# Designing a minibinder against CheW, swap by swap

A lone glutamate stands out among the prolines, valines and leucines of one surface patch on CheW, the purine-binding chemotaxis protein from Giesbergeria. What should a 65-residue minibinder offer such a patch? Every structure and effect described here comes from a computed assessment of the interface, not from measurement.

The target: MLMQTGAPGLATATESVVEAVPVPASQYLMVQLGAERFGMGLVSVREILQYRDLTTVPLVPPLIRGVINLRGAVVPVIDLAVRLGRTAGPVTEQTCIVIVELESTEHLPRGYKMGLVVDAVSQVQELPEADKVPTPEFGTHMRPDFVQAMGRIGGQFVVLLQLERVLWLPEVAIMGALR

The starting binder: RRRRFRRWFLSRRFLRRWRRNYPEGYREQRRFFRENPDISPELEAFLLMLALTQFGFPAEEFFAP

The two are predicted to dock like this:
Amino acid sequence: MLMQTGAPGLATATESVVEAVPVPASQYLMVQLGAERFGMGLVSVREILQYRDLTTVPLVPPLIRGVINLRGAVVPVIDLAVRLGRTAGPVTEQTCIVIVELESTEHLPRGYKMGLVVDAVSQVQELPEADKVPTPEFGTHMRPDFVQAMGRIGGQFVVLLQLERVLWLPEVAIMGALR
Amino acid sequence: RRRRFRRWFLSRRFLRRWRRNYPEGYREQRRFFRENPDISPELEAFLLMLALTQFGFPAEEFFAP
């Protein structure tokens, strides 16, 4: 009950410190969308699920693939390719749902979770600051605020996603109606 | 609980227009949320706003400052 939050059990305190420290901001989960690769901060990734049938929501745009019940909490699942301005890929045995959660920010409620459909998940990539460059060109063909940086991997650059902008749930609703 | 979305009732204007202009889709979506009460009010509001945009209520004009 209340002892579960803020109460200093050894395991609880240890888990909080471990969560805050051991996942370096330099680690990215690499995902595939069509022929393109993207990185997302591993610190935000909670689970990777094999794609499964979702509860479809009538009349919502293709951006919303459906909802999924995760241990009693219903979480929306979006098509990440569509969110980034790409075409949705086919569902295959490699298709995954990446469950992400951001810490509370000025723009997102605490513990806000969303599922992101991706065509595949490949690996965790270490990208120290020396391998991150600003996007000098805007040829990513997506909203610039969805880009955190470009990551240098070998001789190629990969978009590193700004998840707090990608995951902005009230983006449509805040655009006027609920303020 | 409706207070958490303090301006969600502005969407009732859009819901009335939606019901008038596309009554079967309106009824289908309202039935869906009634049948899925575990969907939080926040998620319902988000999903409804997305659907309203698809039916000729352009978010840009409605949400313009």

The binder's second helix lies against the target loop around Pro58, while its third reaches across Val74, Pro76, Ile64 and Leu59 of the target. Each candidate is built on the best design so far and compared with it. We call that design the reference.

## R7E + L43Q

The binder's Arg7, in a loop, rests on target Leu178, and its Leu43, in the third helix, covers target Val74 and Pro76. What happens when we reverse the first residue's charge and make the second polar?

The pair is predicted to weaken binding greatly, and no reliable complex emerges. Glutamine probably pays to shed water against a nonpolar strand, though either swap could be responsible.

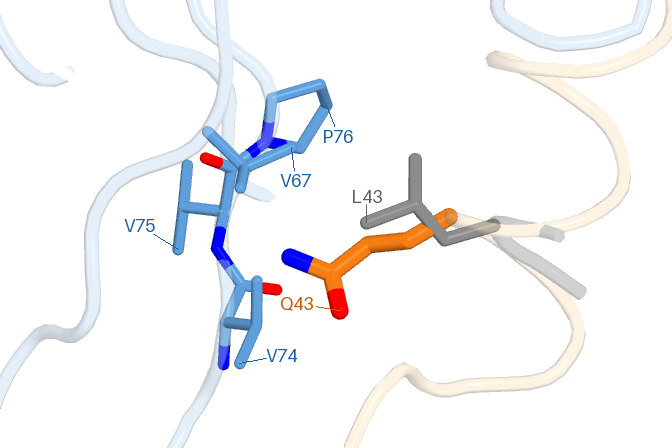
L43Q near target Val74 and Pro76, with the old side chain gray, the new one orange and target residues blue. In every panel, a dashed line is a polar contact in that particular model; some don't hold up in repeat predictions, and the text doesn't count them.

## E28F + Q54W

Binder Glu28, in the second helix, leans on target Pro58. Binder Gln54, in the third, touches target Pro61 and hydrogen-bonds to the backbone of Leu59 and Val60. How do two aromatic rings fare here?

They underperform badly in silico, leaving the binder's placement uncertain. Tryptophan may be too bulky to reproduce glutamine's backbone bonds, but we cannot separate its effect from the phenylalanine's.

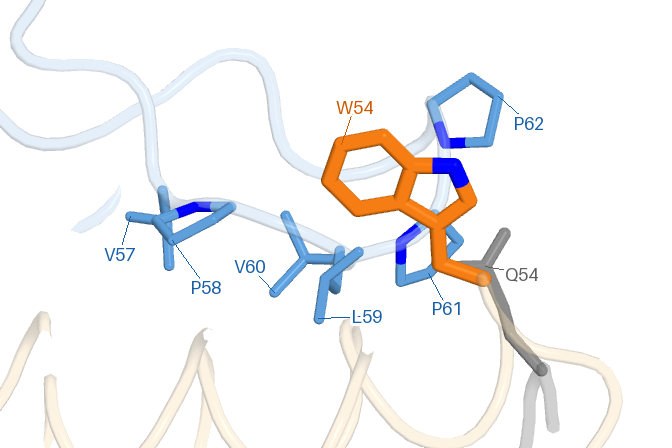
Q54W beside target Leu59, Val60 and Pro61.

## G25A

Gly25, in the binder's second helix, only grazes target Leu59. Does one methyl group matter?

It is predicted to strengthen binding, and G25A enters the reference. Alanine still only grazes Leu59, but the binder shifts, bringing its Phe46, Thr53 and Ala59 against target Pro170, Ala173 and Ile174, respectively. Alanine favors helices more than glycine does, so a steadier helix is a plausible cause.

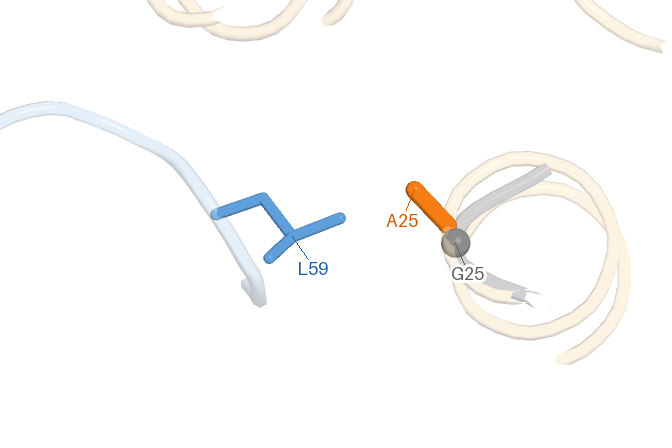
G25A near target Leu59.

## F32E + L43V

Binder Phe32, in the second helix, spreads over the target loop from Thr55 to Pro58, while binder Leu43 covers target Val74 and Pro76. What do a carboxylate and a shorter branch make of these places?

The result is a large predicted loss, with no dependable pose to inspect. Both swaps remove nonpolar surface, which likely matters, although their shares are unknown.

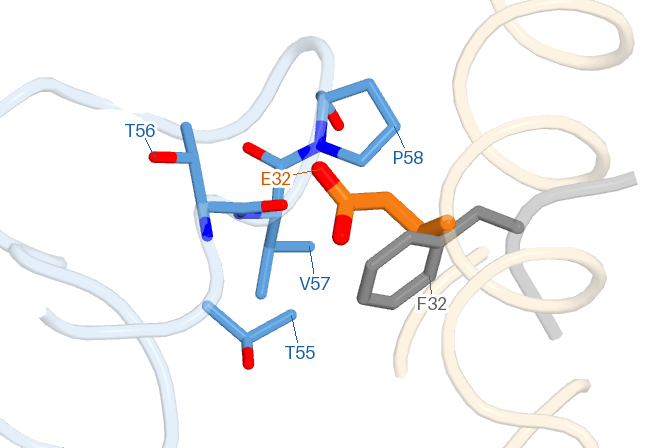
F32E alongside target Thr55, Thr56, Val57 and Pro58.

## T53K + F63L

Thr53, in the binder's third helix, touches target Ala173. Phe63, in its tail, meets target Pro170 and Ile174. What comes of adding a positive charge and removing a ring?

The combination is predicted to be neutral, so the reference stands. The lysine forms a salt bridge with target Glu171, our lone glutamate, and the leucine keeps Ile174. As the pose moves, binder Glu42 gains target Met175 and Leu178, while contacts with target Pro170 disappear. Gains and losses may cancel.

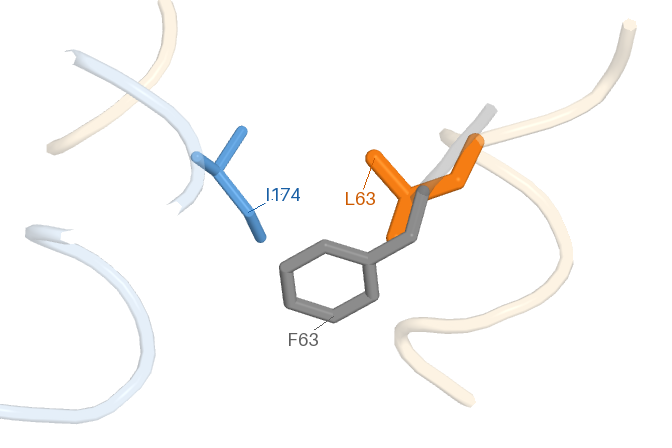
F63L next to target Ile174.

## T53R + F62I

Again we start from binder Thr53 on target Ala173, this time also changing Phe62, a tail residue with no lasting target contact. How do arginine and isoleucine compare?

This candidate outperforms the reference in silico, and both swaps carry forward. Arginine forms a salt bridge with target Glu171, while isoleucine finds no steady partner. The binder resettles, giving up contacts with target Pro170 and Pro61 but placing its Glu42 on target Met175 and Arg179, and its Phe46 on target Pro76. The charge pair may help, yet lysine made one too, so the repacking or F62I could matter as much.

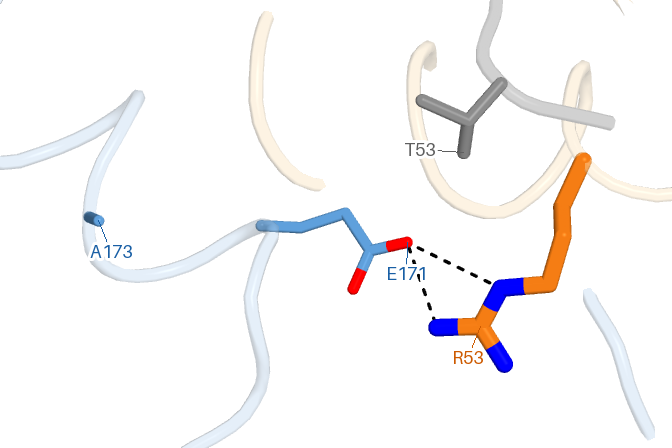
T53R with target Glu171 and Ala173.

## E28R + L50Y

Binder Glu28 sits on target Pro58, and binder Leu50, in the third helix, nestles among target Pro61, Ile64 and Glu171. What if we reverse a charge and introduce a phenol?

Together they are predicted to impair binding severely. Arginine only skims target Pro58 and Leu59. Tyrosine keeps leucine's neighbors, adds target Leu63 and hydrogen-bonds to Glu171. Extra contacts need not mean a better fit: the ring may crowd the site, and the looser hold on Pro58 may also cost something.

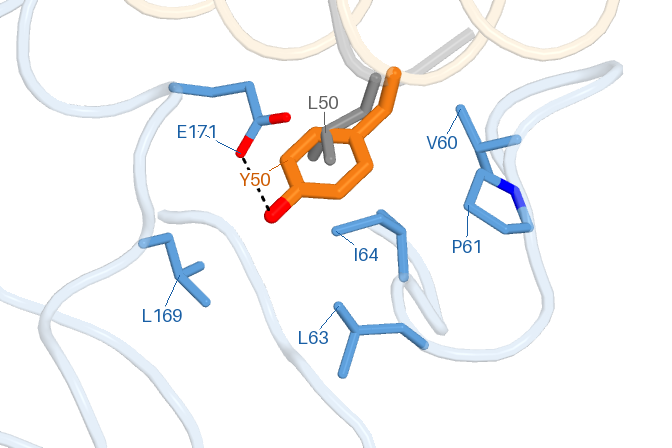
L50Y among target Pro61, Leu63, Ile64 and Glu171.

## R53Q

Binder Arg53 pairs with target Glu171. What happens without its charge?

The swap is predicted to be neutral, and arginine stays. Glutamine hydrogen-bonds to the same glutamate, suggesting that an uncharged polar partner can serve about as well.

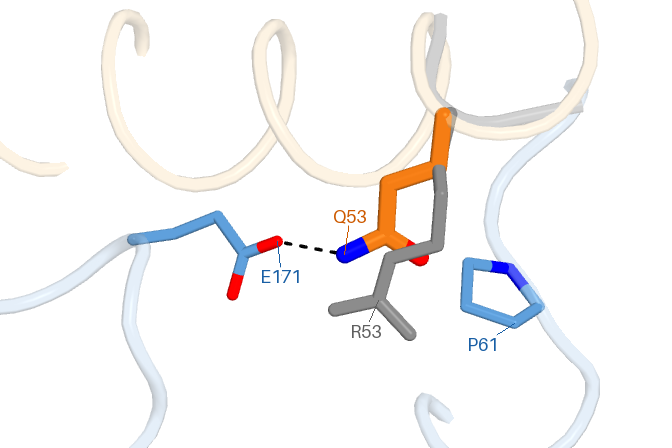
R53Q near target Glu171 and Pro61.

## L43I + M49L

In the binder's third helix, Leu43 touches target Val74 and Pro76, and Met49 touches target Glu171 and Ile174. Does the exact shape of these nonpolar side chains matter?

Predicted binding hardly changes, and neither swap is kept. Isoleucine holds Pro76 but loses Val74, leucine retains methionine's partners, and binder Phe63 picks up target Leu178. Preserving size and greasiness seems sufficient here.

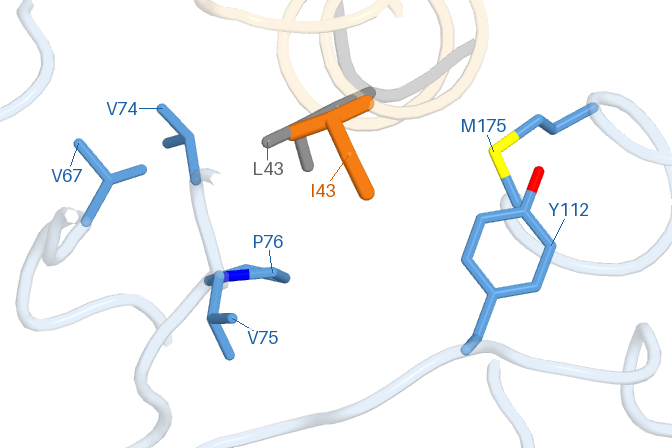
L43I facing target Val74 and Pro76.

## D38S

Asp38, in a binder loop, lies at the fringe of target Asn69 and Val74. What does a small, uncharged serine do?

It ties with the reference in silico and is set aside. Serine is just as peripheral, which probably explains the indifference.

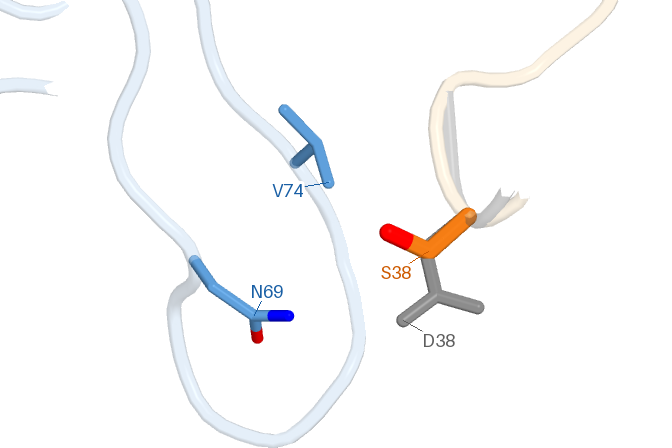
D38S near target Asn69 and Val74.

## Q29T + D38E

Gln29, in the binder's second helix, hydrogen-bonds to the backbone of target Pro58, while binder Asp38 brushes target Asn69 and Val74. What follows from shortening one and lengthening the other?

We get a predicted gain, and both swaps join the reference. Threonine loses the hydrogen bond and only brushes target Pro58 and Leu59, and the glutamate stays peripheral. Elsewhere, binder Leu50 gains target Val60. That might reflect better seating, but the contacts at the swapped positions do not explain the result.

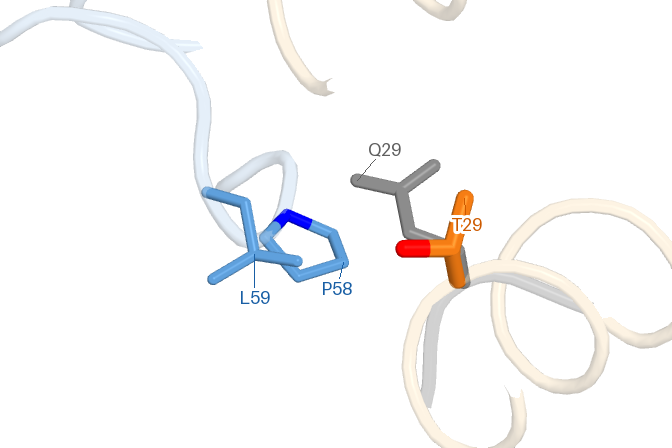
Q29T beside target Pro58 and Leu59.

## L50H + Q54E

Binder Leu50 now meets target Val60, Pro61, Ile64 and Glu171, and binder Gln54 bonds to the backbone of target Leu59. How do histidine and glutamate fare in their places?

The pair is predicted to be deleterious. Histidine loses Val60, and glutamate rests on Pro61 without the backbone bond, although nonpolar contacts appear elsewhere. A carboxylate cannot donate a hydrogen bond as an amide can, and histidine is more polar than leucine, so either could contribute.

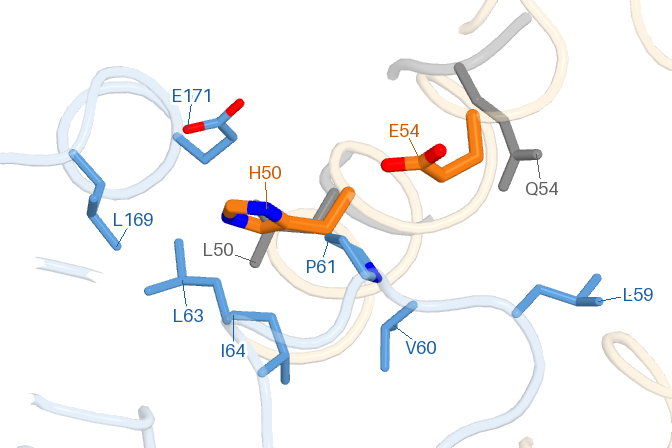
L50H + Q54E with target Leu59, Val60, Pro61, Ile64 and Glu171.

## R6A + R30L

The binder's Arg6, in a loop, scarcely reaches target Leu178, and its Arg30, in the second helix, has no stable target contact. Does replacing them register?

It does: the candidate underperforms in silico. Neither new residue holds the target, binder Leu50 loses target Val60, and binder Phe55 gains target Leu59. The contacts offer no clear cause, though an indirect effect on fold or overall charge is possible.

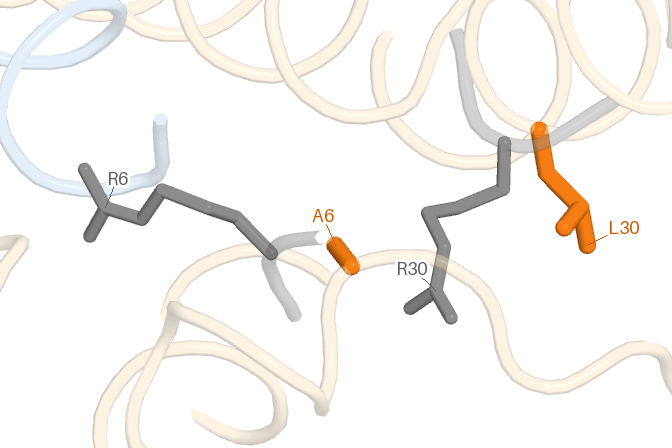
R6A + R30L, with no target residue near enough to be drawn.

## L50H

Return to binder Leu50, among target Val60, Pro61, Ile64 and Glu171. What does histidine do on its own?

It is predicted to weaken binding. It hydrogen-bonds to Glu171 and keeps Ile64, but lets go of Val60 and Pro61. The polar bond apparently fails to repay the lost packing. Because this swap alone suffices for a loss, the earlier pairing says little about Q54E.

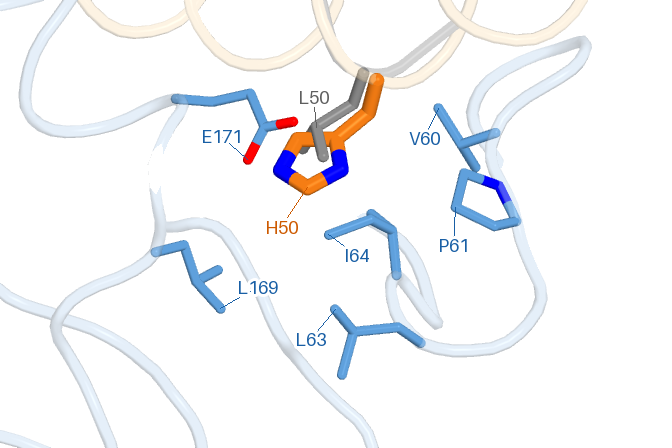
L50H amid target Val60, Pro61, Ile64 and Glu171.

## A51V + A59I

Ala51, in the binder's third helix, touches target Leu59, while Ala59, in its tail, has no regular partner. What does extra nonpolar bulk bring?

The predicted effect is neutral, leaving the reference unchanged. Valine touches target Leu59 and Val60, and isoleucine reaches target Glu171. Binder Leu50 loses Val60, however, so packing may simply be redistributed.

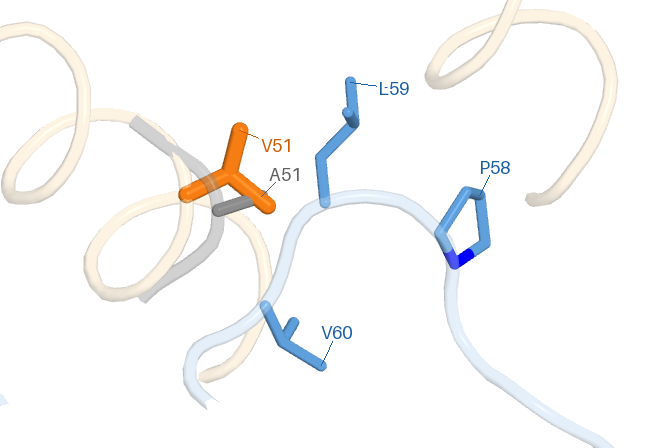
A51V near target Pro58, Leu59 and Val60.

## M49R + L50F

Binder Met49 lies on target Glu171 and Ile174, next to binder Leu50 on target Val60, Pro61, Ile64 and Glu171. What about a positive charge beside a purely nonpolar ring?

The pair is predicted to be strongly deleterious. Arginine keeps methionine's contacts without forming a salt bridge, and phenylalanine adds target Leu63 and Leu169. As with tyrosine, the ring may fit poorly despite touching more, but arginine could share the blame.

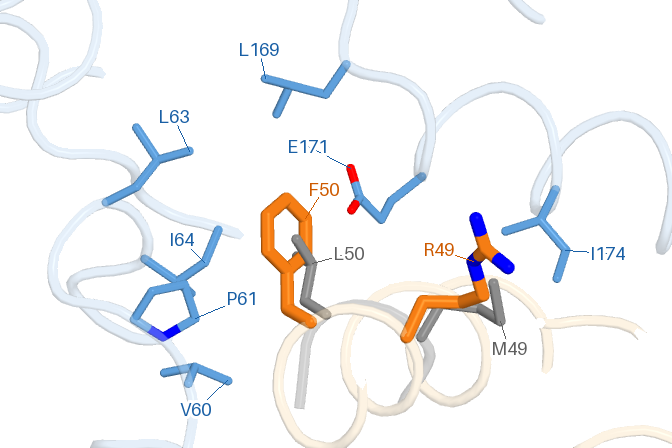
M49R + L50F with target Val60, Leu63, Ile64, Leu169, Glu171 and Ile174.

## G25A + Q29T + D38E + T53R + F62I

The best design carries these five swaps and far outperforms the starting binder in silico.

Its sequence: RRRRFRRWFLSRRFLRRWRRNYPEAYRETRRFFRENPEISPELEAFLLMLALRQFGFPAEEIFAP

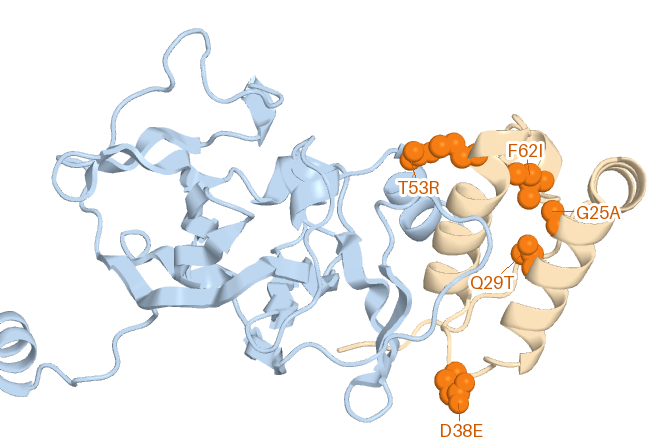
The final complex, with the target pale blue, the binder pale orange and side chains that differ from the start as orange spheres.

So what does this target want? The predictions favor a nonpolar face on the binder's third helix. Its Leu43 covers target Val74 and Pro76, its Leu47 meets target Val57, and its Phe46 reaches target Pro76, Met114, Leu169 and the helix around Val172. Binder Leu50 fits against target Val60, Pro61 and Ile64, and binder Phe32 covers target Thr55, Val57 and Pro58. The case for Phe46 and Leu47 rests on modelled contacts alone.

Around this face, the predictions favor arginine or glutamine at binder position 53 to meet target Glu171, glutamine at 54 for the backbone of target Leu59, and helix-friendly alanine at 25. Binder positions 43 and 49 tolerate nonpolar replacements of similar size.

They disfavor histidine at binder position 50. With less certainty, since the swaps come in pairs, they also disfavor large rings at 50 or 54, polar or smaller residues at 32 and 43, and removing the binder's Arg6 and Arg30 together. Above all, they favor keeping leucine at 50: every candidate that replaces it is predicted to bind worse, even when it touches more of the target.